The target is adenylyl-sulfate kinase, an enzyme of sulfate activation. Its binding site combines helices, strands and loops, with hydrophobic side chains lying among charged ones.

Target sequence: MNNGNSNNGFVVWLTGLPGTGKSTISAELTKIFQEKGFCTETMDGDEIRKGLSADLGFTKEDRQEHARRVAFVSKLLARNGVAVNVALISPYRSFREHARNEIENFVEVYVKTPLEVCMERDPKGLYAKAQQGEITDLTGYQDTYEEPLNPEVVIDTCDTTPEGAAETIVSKLDELGYFSN

Starting minibinder, 69 residues: MDFDEEYMEKMMKGMLDGFDKYMDADQAKFIVKFLERIVGKINDKEDKEFLKKMLRYLKKRLAKKMKKK

A model of the two together, with the target as the first chain:
């Protein structure tokens, strides 16, 4: 629990290609935020598609609405003092800028892994399926991914562990004053 | 915040349509549990009341699905 100010929630918005480890970094962040006494919540894009966004497909318009729904719930949580992790590809700059404009304490984290490394690691088998033609809308392979131009944090996954990435993000949050009330 | 309220209503309609057309009872329970968790973390009265309204509609729809099965 945040001592003395329940309105100092924030959103860490993890963007990046499929398979970059956004969810793993989010899990490490959750652990740290809980240790610091925050109420936390994770908005994982894949899990949200099983419920809140179950009516949405993978057109650009569908992906835009998915990002808007995630941003909306994250906004409510953060302004109610919750430390929110968003793990969402969010492939277009406009999607992430919308979230940034709606959410007061917003931190954009670019989880950067070169495409060829994502394809080699392929932890969900998605790139293999795309190569075989089983799927045709994989972000960063067949469909567009627009790199963030001005993120607060860039994580080069080839240079760090998930734990190290989380520590870098936490250091930025501390620098921005989100832990001081 | 008229735009936010209009967007909220549009989102709720889309979810309820998807709920009615495409979701089985287990998926519906998952959404209800997710929203209950979110509501439990919201302290502002207006924010909470909107989410409670959405939750009430979804629970009614879930109860109807359970009766038909």
């Amino acid at each position: 629990m945040n001592n003395g100010n329940s309105n100092n929630g924030f959103v860490v918005w993890l963007t990046g290609l499929p398979g970059t480890g956004k969810s793993t970094i989010s899990a490490e962040l959750t652990k740290i935020f809980q240790e610091k006494g925050f109420c936390t919540e994770t908005m994982d894009g894949d899990e949200i598609r099983k419920g809140l966004s179950a009516d949405l497909g993978f057109t650009k318009e569908d992906r835009q609405e998915h990002a808007r729904r995630v941003a909306f719930v994250s906004k409510l949580l953060a302004r109610n003092g919750v430390a929110v992790n968003v793990a969402l590809i969010s492939p277009y700059r406009s999607f992430r800028e919308h979230a940034r404009n709606e959410i007061e304490n917003f931190v954009e984290v670019y989880v950067k892994t070169p495409l060829e490394v994502c394809m080699e690691r392929d932890p969900k088998g998605l790139y293999a399926k795309a190569q075989q033609g089983e799927i045709t809308d994989l972000t960063g392979y067949q469909d567009t991914y627009e790199e963030p131009l001005n993120p607060e944090v860039v994580i080069d996954t080839c240079d760090t562990t998930p734990e190290g990435a989380a520590e870098t993000i936490v250091s930025k949050l501390d620098e921005l004053g989100y832990f001081s009330n | 915040m008229d735009f936010d309220e209009e967007y909220m209503e549009k989102m709720m309609k889309g979810m309820l349509d998807g709920f009615d057309k495409y979701m089985d009872a287990d998926q519906a329970k998952f959404i209800v549990k997710f929203l209950e968790r979110i509501v439990g973390k919201i302290n502002d009265k207006e924010d909470k009341e909107f989410l409670k309204k959405m939750l009430r509609y979804l629970k009614k729809r879930l109860a109807k699905k359970m009766k038909k099965k």

The binder's first helix lies against target L52, R69 and F72. Its second runs past target K50 and G51 toward E41, and the following loop and third helix meet target L76, R79 and N80.

All structures are computer models, and every effect on binding is predicted by evaluating them, not measured. Each mutant carries replacements in the binder and is compared with the incumbent, the best design so far.

## K41R and I42R

With K41R and I42R, the mutant underperforms in silico by a wide margin. In the incumbent, K41 ends helix 2, touching target C39, hydrogen-bonding to the T40 backbone and forming a salt bridge with E41. Loop residue I42 rests on target L76, L77 and N80. The mutant cannot be placed reliably, so its contacts are unknown, but arginine plausibly suits that leucine patch poorly.

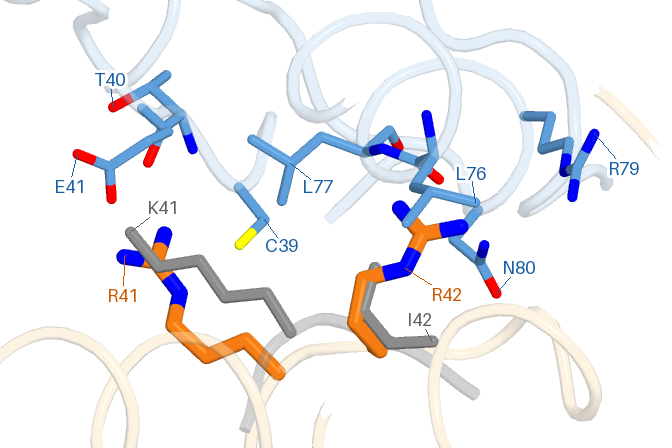
K41R and I42R overlaid on the incumbent's pose near target E41, L76, L77 and N80, with old side chains gray, new ones orange and target residues blue. Each close-up shows one of several predicted models, with close polar atoms joined by dashes; the text goes by what most predictions agree on, which may be fewer bonds.

## Y7E and M15L

The predicted effect of Y7E and M15L, both in helix 1, is positive. Y7 lay against target E65, R68 and F72, with hydrogen bonds to E65 and the R69 backbone, whereas E7 only grazes F72. L15 keeps methionine's contact with target L52, and binder M11, M23 and Q27 gain contacts with target L52, D55 and A54, respectively. This resettling may outweigh the lost tyrosine contacts. The mutant becomes the incumbent.

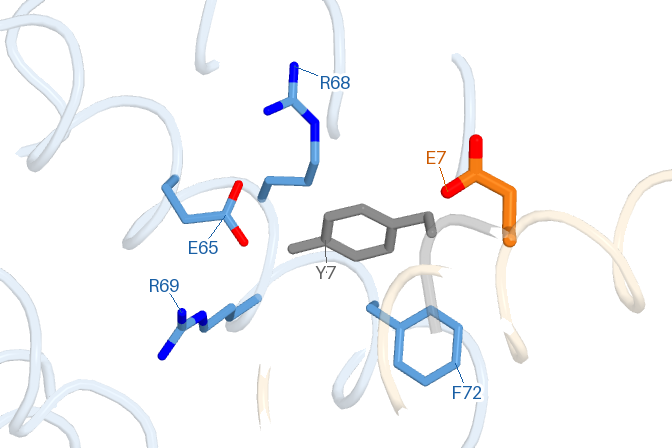
Y7E beside target E65, R68, R69 and F72.

## G18A and F30H

G18A with F30H improves the modelled interface, and both are carried forward. In helix 1, alanine rests against target D55, which glycine hardly reached, and it also generally stabilizes helices. In helix 2, H30 retains phenylalanine's contacts with target K50 and G51, offering a more polar ring to this partly charged surface. Either could account for the gain.

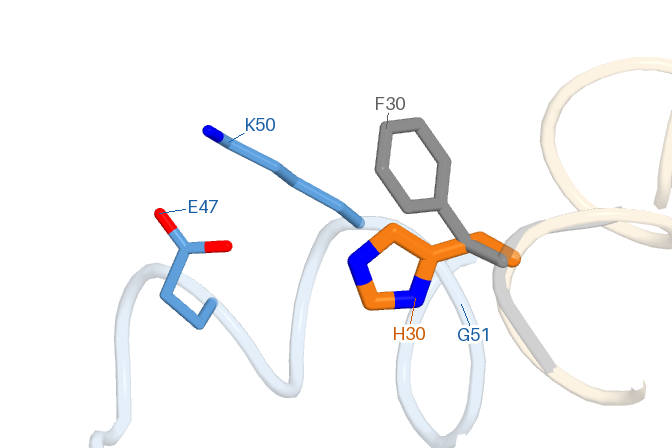
F30H beside target E47, K50 and G51.

## I42L and L51W

The mutant carrying I42L and L51W underperforms in silico. L42 still meets target L76 and N80 but loses L77, suggesting that isoleucine's branching fits better. In helix 3, W51 adds target F72 to leucine's contact with L76, while binder M23 loses target D55. The larger ring reaches more surface without benefiting this mutant.

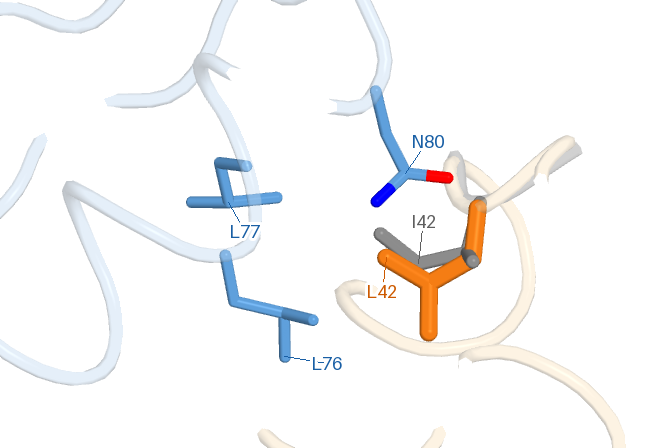
I42L beside target L76, L77 and N80.

## F34Q and R37L

Combining F34Q and R37L in helix 2 has a strongly negative predicted effect. F34 covered a hydrophobic patch of target M43, I48 and V73; glutamine instead hydrogen-bonds to the backbone of target E47 and L52. L37 has no lasting contact, so the salt bridge to target E41 is gone. The new hydrogen bonds apparently cannot repay these combined losses.

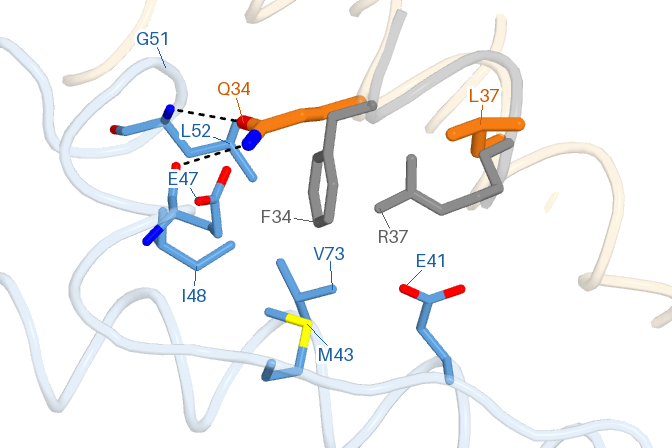
F34Q and R37L near target E41, M43, E47, I48, L52 and V73.

## D2Q and D47Q

The modelled interface deteriorates sharply with D2Q and D47Q. Position 2, near the binder's N-terminus, makes no stable contact with either residue. In helix 3, Q47 preserves aspartate's contact with target L76 and hydrogen bond to N80 but, being neutral, loses the salt bridge to R79. That charge pair is the likeliest explanation, although binder I42 also loses target L77.

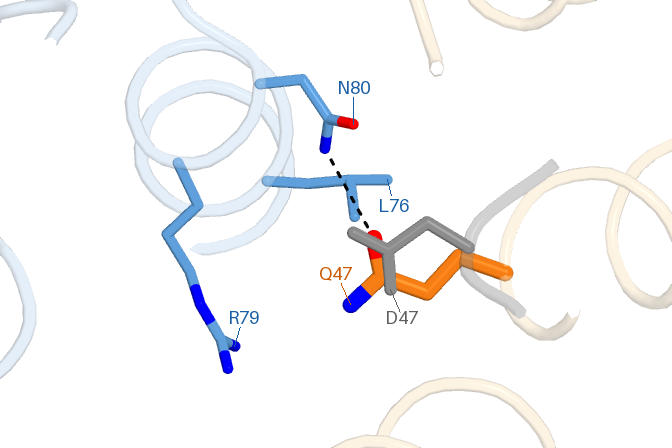
D47Q beside target L76, R79 and N80.

## F3Y, A18G and K41S

Together, F3Y, A18G and K41S underperform in silico. Y3 brushes target E102, where phenylalanine had no lasting contact, and G18 withdraws from target D55. Serine, short and uncharged, gives up K41's hydrogen bond to the target T40 backbone and its salt bridge to E41. The losses at positions 18 and 41 may both contribute.

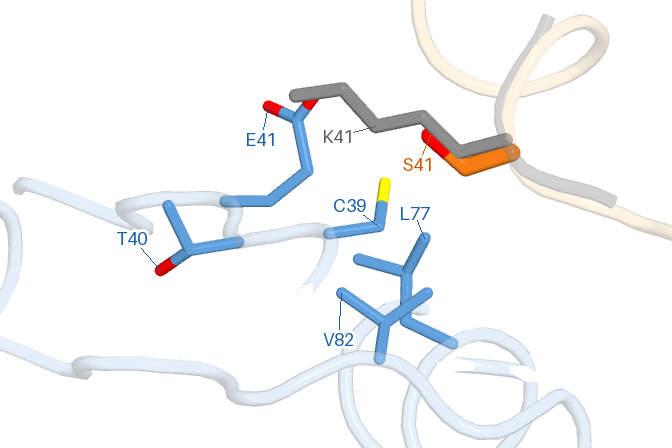
K41S near target C39, T40, E41, L77 and V82.

## D2T, M8K and I31L

The mutant with D2T, M8K and I31L outperforms the incumbent in silico and takes its place. T2 stays clear of the target. In helix 1, K8 keeps methionine's contact with target F72, presumably through its hydrocarbon stem, despite bringing a like charge near R79. In helix 2, L31 touches target G51 and L52 as isoleucine did, and binder F34 now reaches L52 too. Leucine's helix preference may help, but the contacts do not single out a cause.

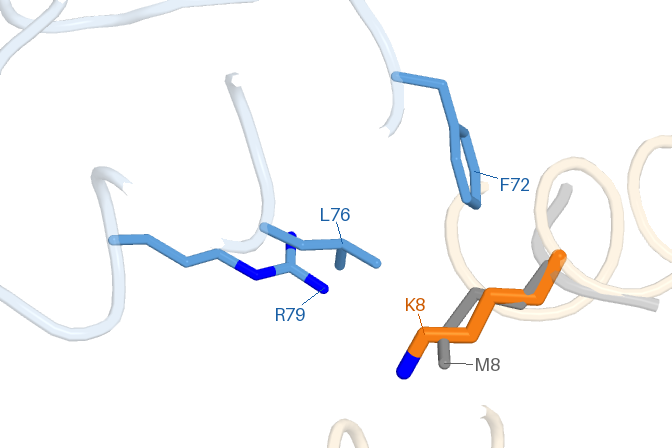
M8K beside target F72, L76 and R79.

## F34M and D44E

F34M and D44E leave the modelled interface about as good as before, so the incumbent stays. M34 keeps target L52 but loses M43, I48 and V73. Loop residue 44 bonds to target N80 through its own backbone, which glutamate does equally. The contacts do not explain why shedding so much hydrophobic packing costs so little.

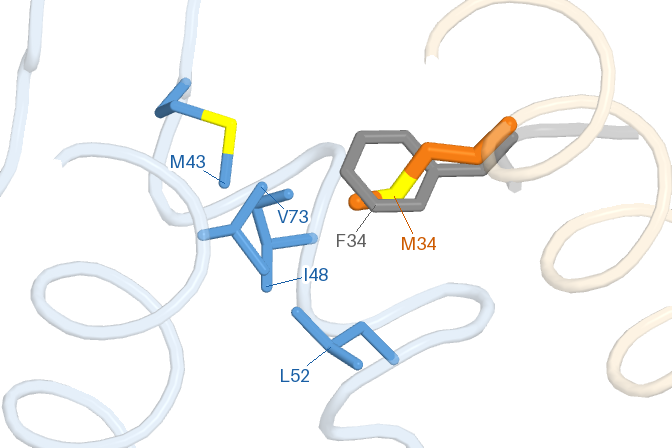
F34M near target M43, I48, L52 and V73.

## A18F and Q27N

For A18F with Q27N, the predicted effect is strongly negative. F18 reaches target L52 as well as D55, while N27, in helix 2, keeps target A54 and adds a hydrogen bond to the K50 backbone. Farther away, binder F3 gains contacts, but D4 loses a salt bridge to target R79 and K8 leaves target F72. The bulky ring may be displacing helix 1, though Q27N could share responsibility.

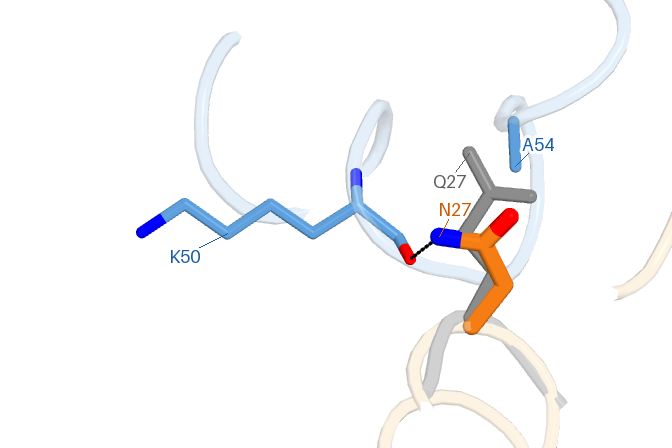
Q27N beside target K50 and A54.

## R37A and I42N

R37A plus I42N underperforms badly in silico. The model finds no dependable binding arrangement, so only the old contacts offer clues. Alanine cannot reproduce R37's salt bridge with target E41, and polar asparagine is probably a poor substitute for I42 against target L77.

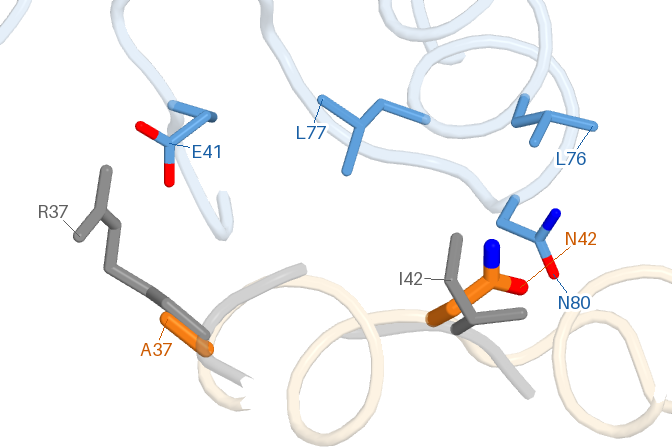
R37A and I42N overlaid on the incumbent's pose near target E41, L76, L77 and N80.

## F34M and I38V

The predicted effect of F34M with I38V is roughly neutral, and neither is kept. M34 again retains only target L52. Also in helix 2, the shorter V38 loses target E41 but holds the hydrophobic V73 and L77, which may matter more. Binder H30 gains a hydrogen bond to target E47, possibly offsetting some losses.

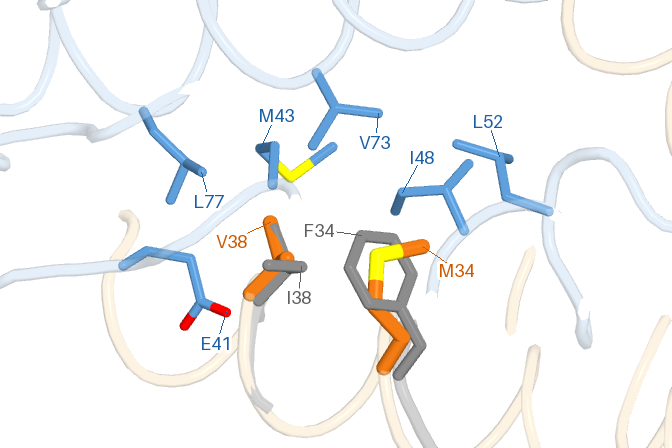
F34M and I38V near target E41, M43, I48, L52, V73 and L77.

## I38V, N43K and K69Q

I38V, N43K and K69Q perform on a par with the incumbent in silico and are not adopted. Valine again keeps target V73 and L77 without E41. In the loop, K43 preserves asparagine's backbone hydrogen bond to target N80, an interaction that needs no particular side chain. The binder's terminal position 69 makes no lasting contact before or after.

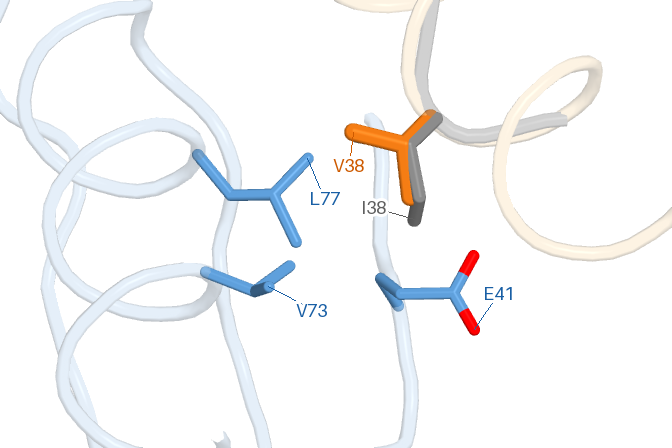
I38V beside target E41, V73 and L77.

## K8L and F34G

With K8L and F34G, the modelled interface deteriorates severely. L8 looks favorable locally, keeping target F72, adding L76 and removing the like charge near R79. G34, however, abandons target M43, I48, L52 and V73, and binder H30 and I38 also lose contacts. Glycine probably dominates the result by uncovering the patch and loosening helix 2.

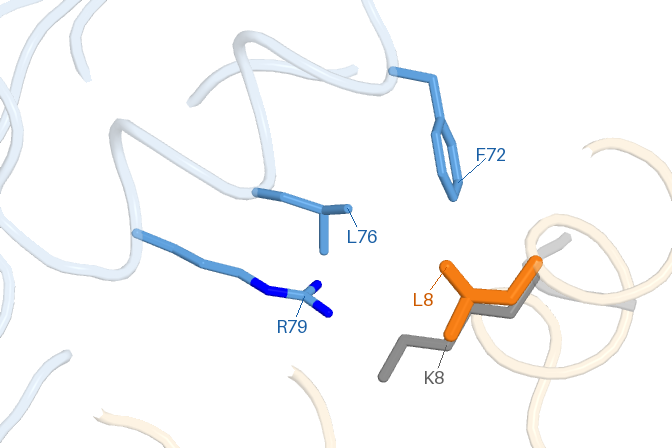
K8L beside target F72, L76 and R79.

## L31V, F34L and L51F

The predicted effect is negative for L31V, F34L and L51F. V31 still meets target G51 and L52, but L34 only skims E41, I48 and L52. F51 adds target V73 to L76, while binder L15, M23 and Q27 lose contacts with target L52 or A54. Since methionine is tolerated at position 34 with little packing, the thinner contact there need not be the whole cause.

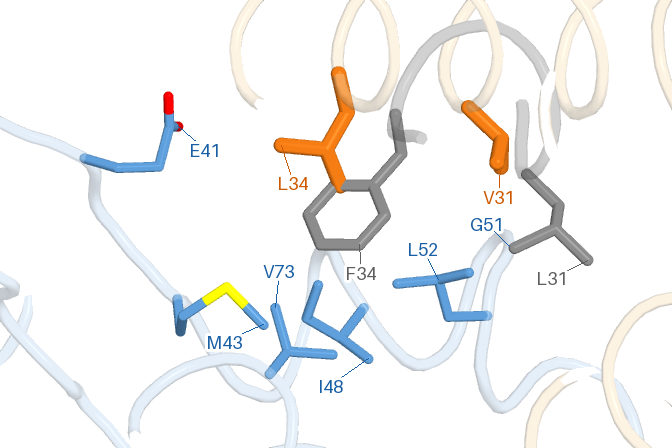
F34L and L31V near target M43, I48, G51, L52 and V73.

## L15T and L31M

L15T paired with L31M underperforms in silico. L15 lay against target L52 and R69, whereas the smaller, polar threonine scarcely reaches L52. M31 retains target G51 and L52, but binder H30 loses G51 and F34 loses L52. Poorer hydrophobic coverage of target L52 is a plausible cause.

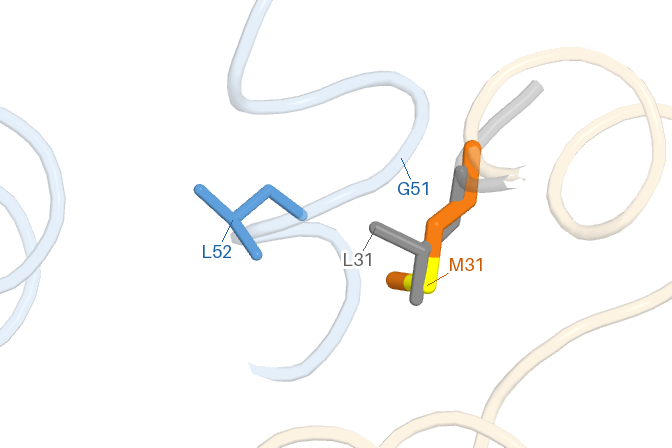
L31M beside target G51 and L52.

## The resulting design

The best design carries D2T, Y7E, M8K, M15L, G18A, F30H and I31L. It far outperforms the starting binder in silico, and its interface is predicted with confidence.

Final sequence: MTFDEEEKEKMMKGLLDAFDKYMDADQAKHLVKFLERIVGKINDKEDKEFLKKMLRYLKKRLAKKMKKK

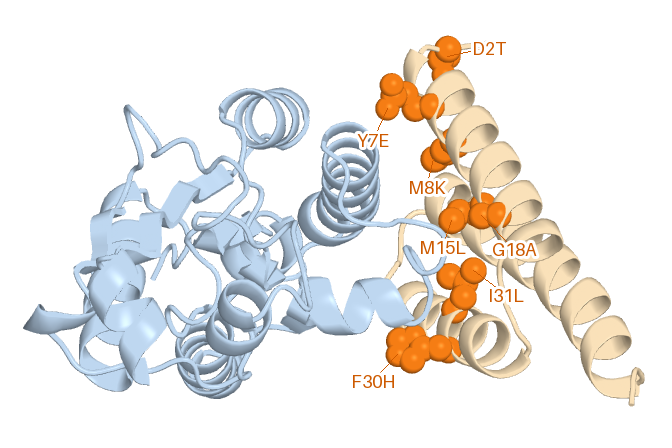
The final complex, with the target pale blue, the binder pale orange and side chains that differ from the start as orange spheres.

## What this target wants

The predictions favor hydrophobic coverage flanked by specific charge pairs, although replacements were made in groups and individual roles remain inferences. Binder L15 and L31 suit target L52. Position 34 favors phenylalanine over target M43, I48 and V73, with methionine tolerated. Isoleucine or valine at 38 and isoleucine at 42 cover target L77, while L51 meets target L76 and M11 meets target F72.

Among the charges, the models favor keeping binder R37 and K41 opposite target E41, and D47 opposite target R79. Small A18 suits target D55, and H30 fits beside target K50 and G51. Binder positions 43 and 44 reach target N80 through their backbones and accept the alternatives tried.

The predictions argue against removing those salt bridges, putting glycine or glutamine at 34, making 15 or 42 polar, or adding aromatic bulk at 18 or 51. Extra contacts alone do not ensure a better modelled interface, especially when established ones are lost elsewhere.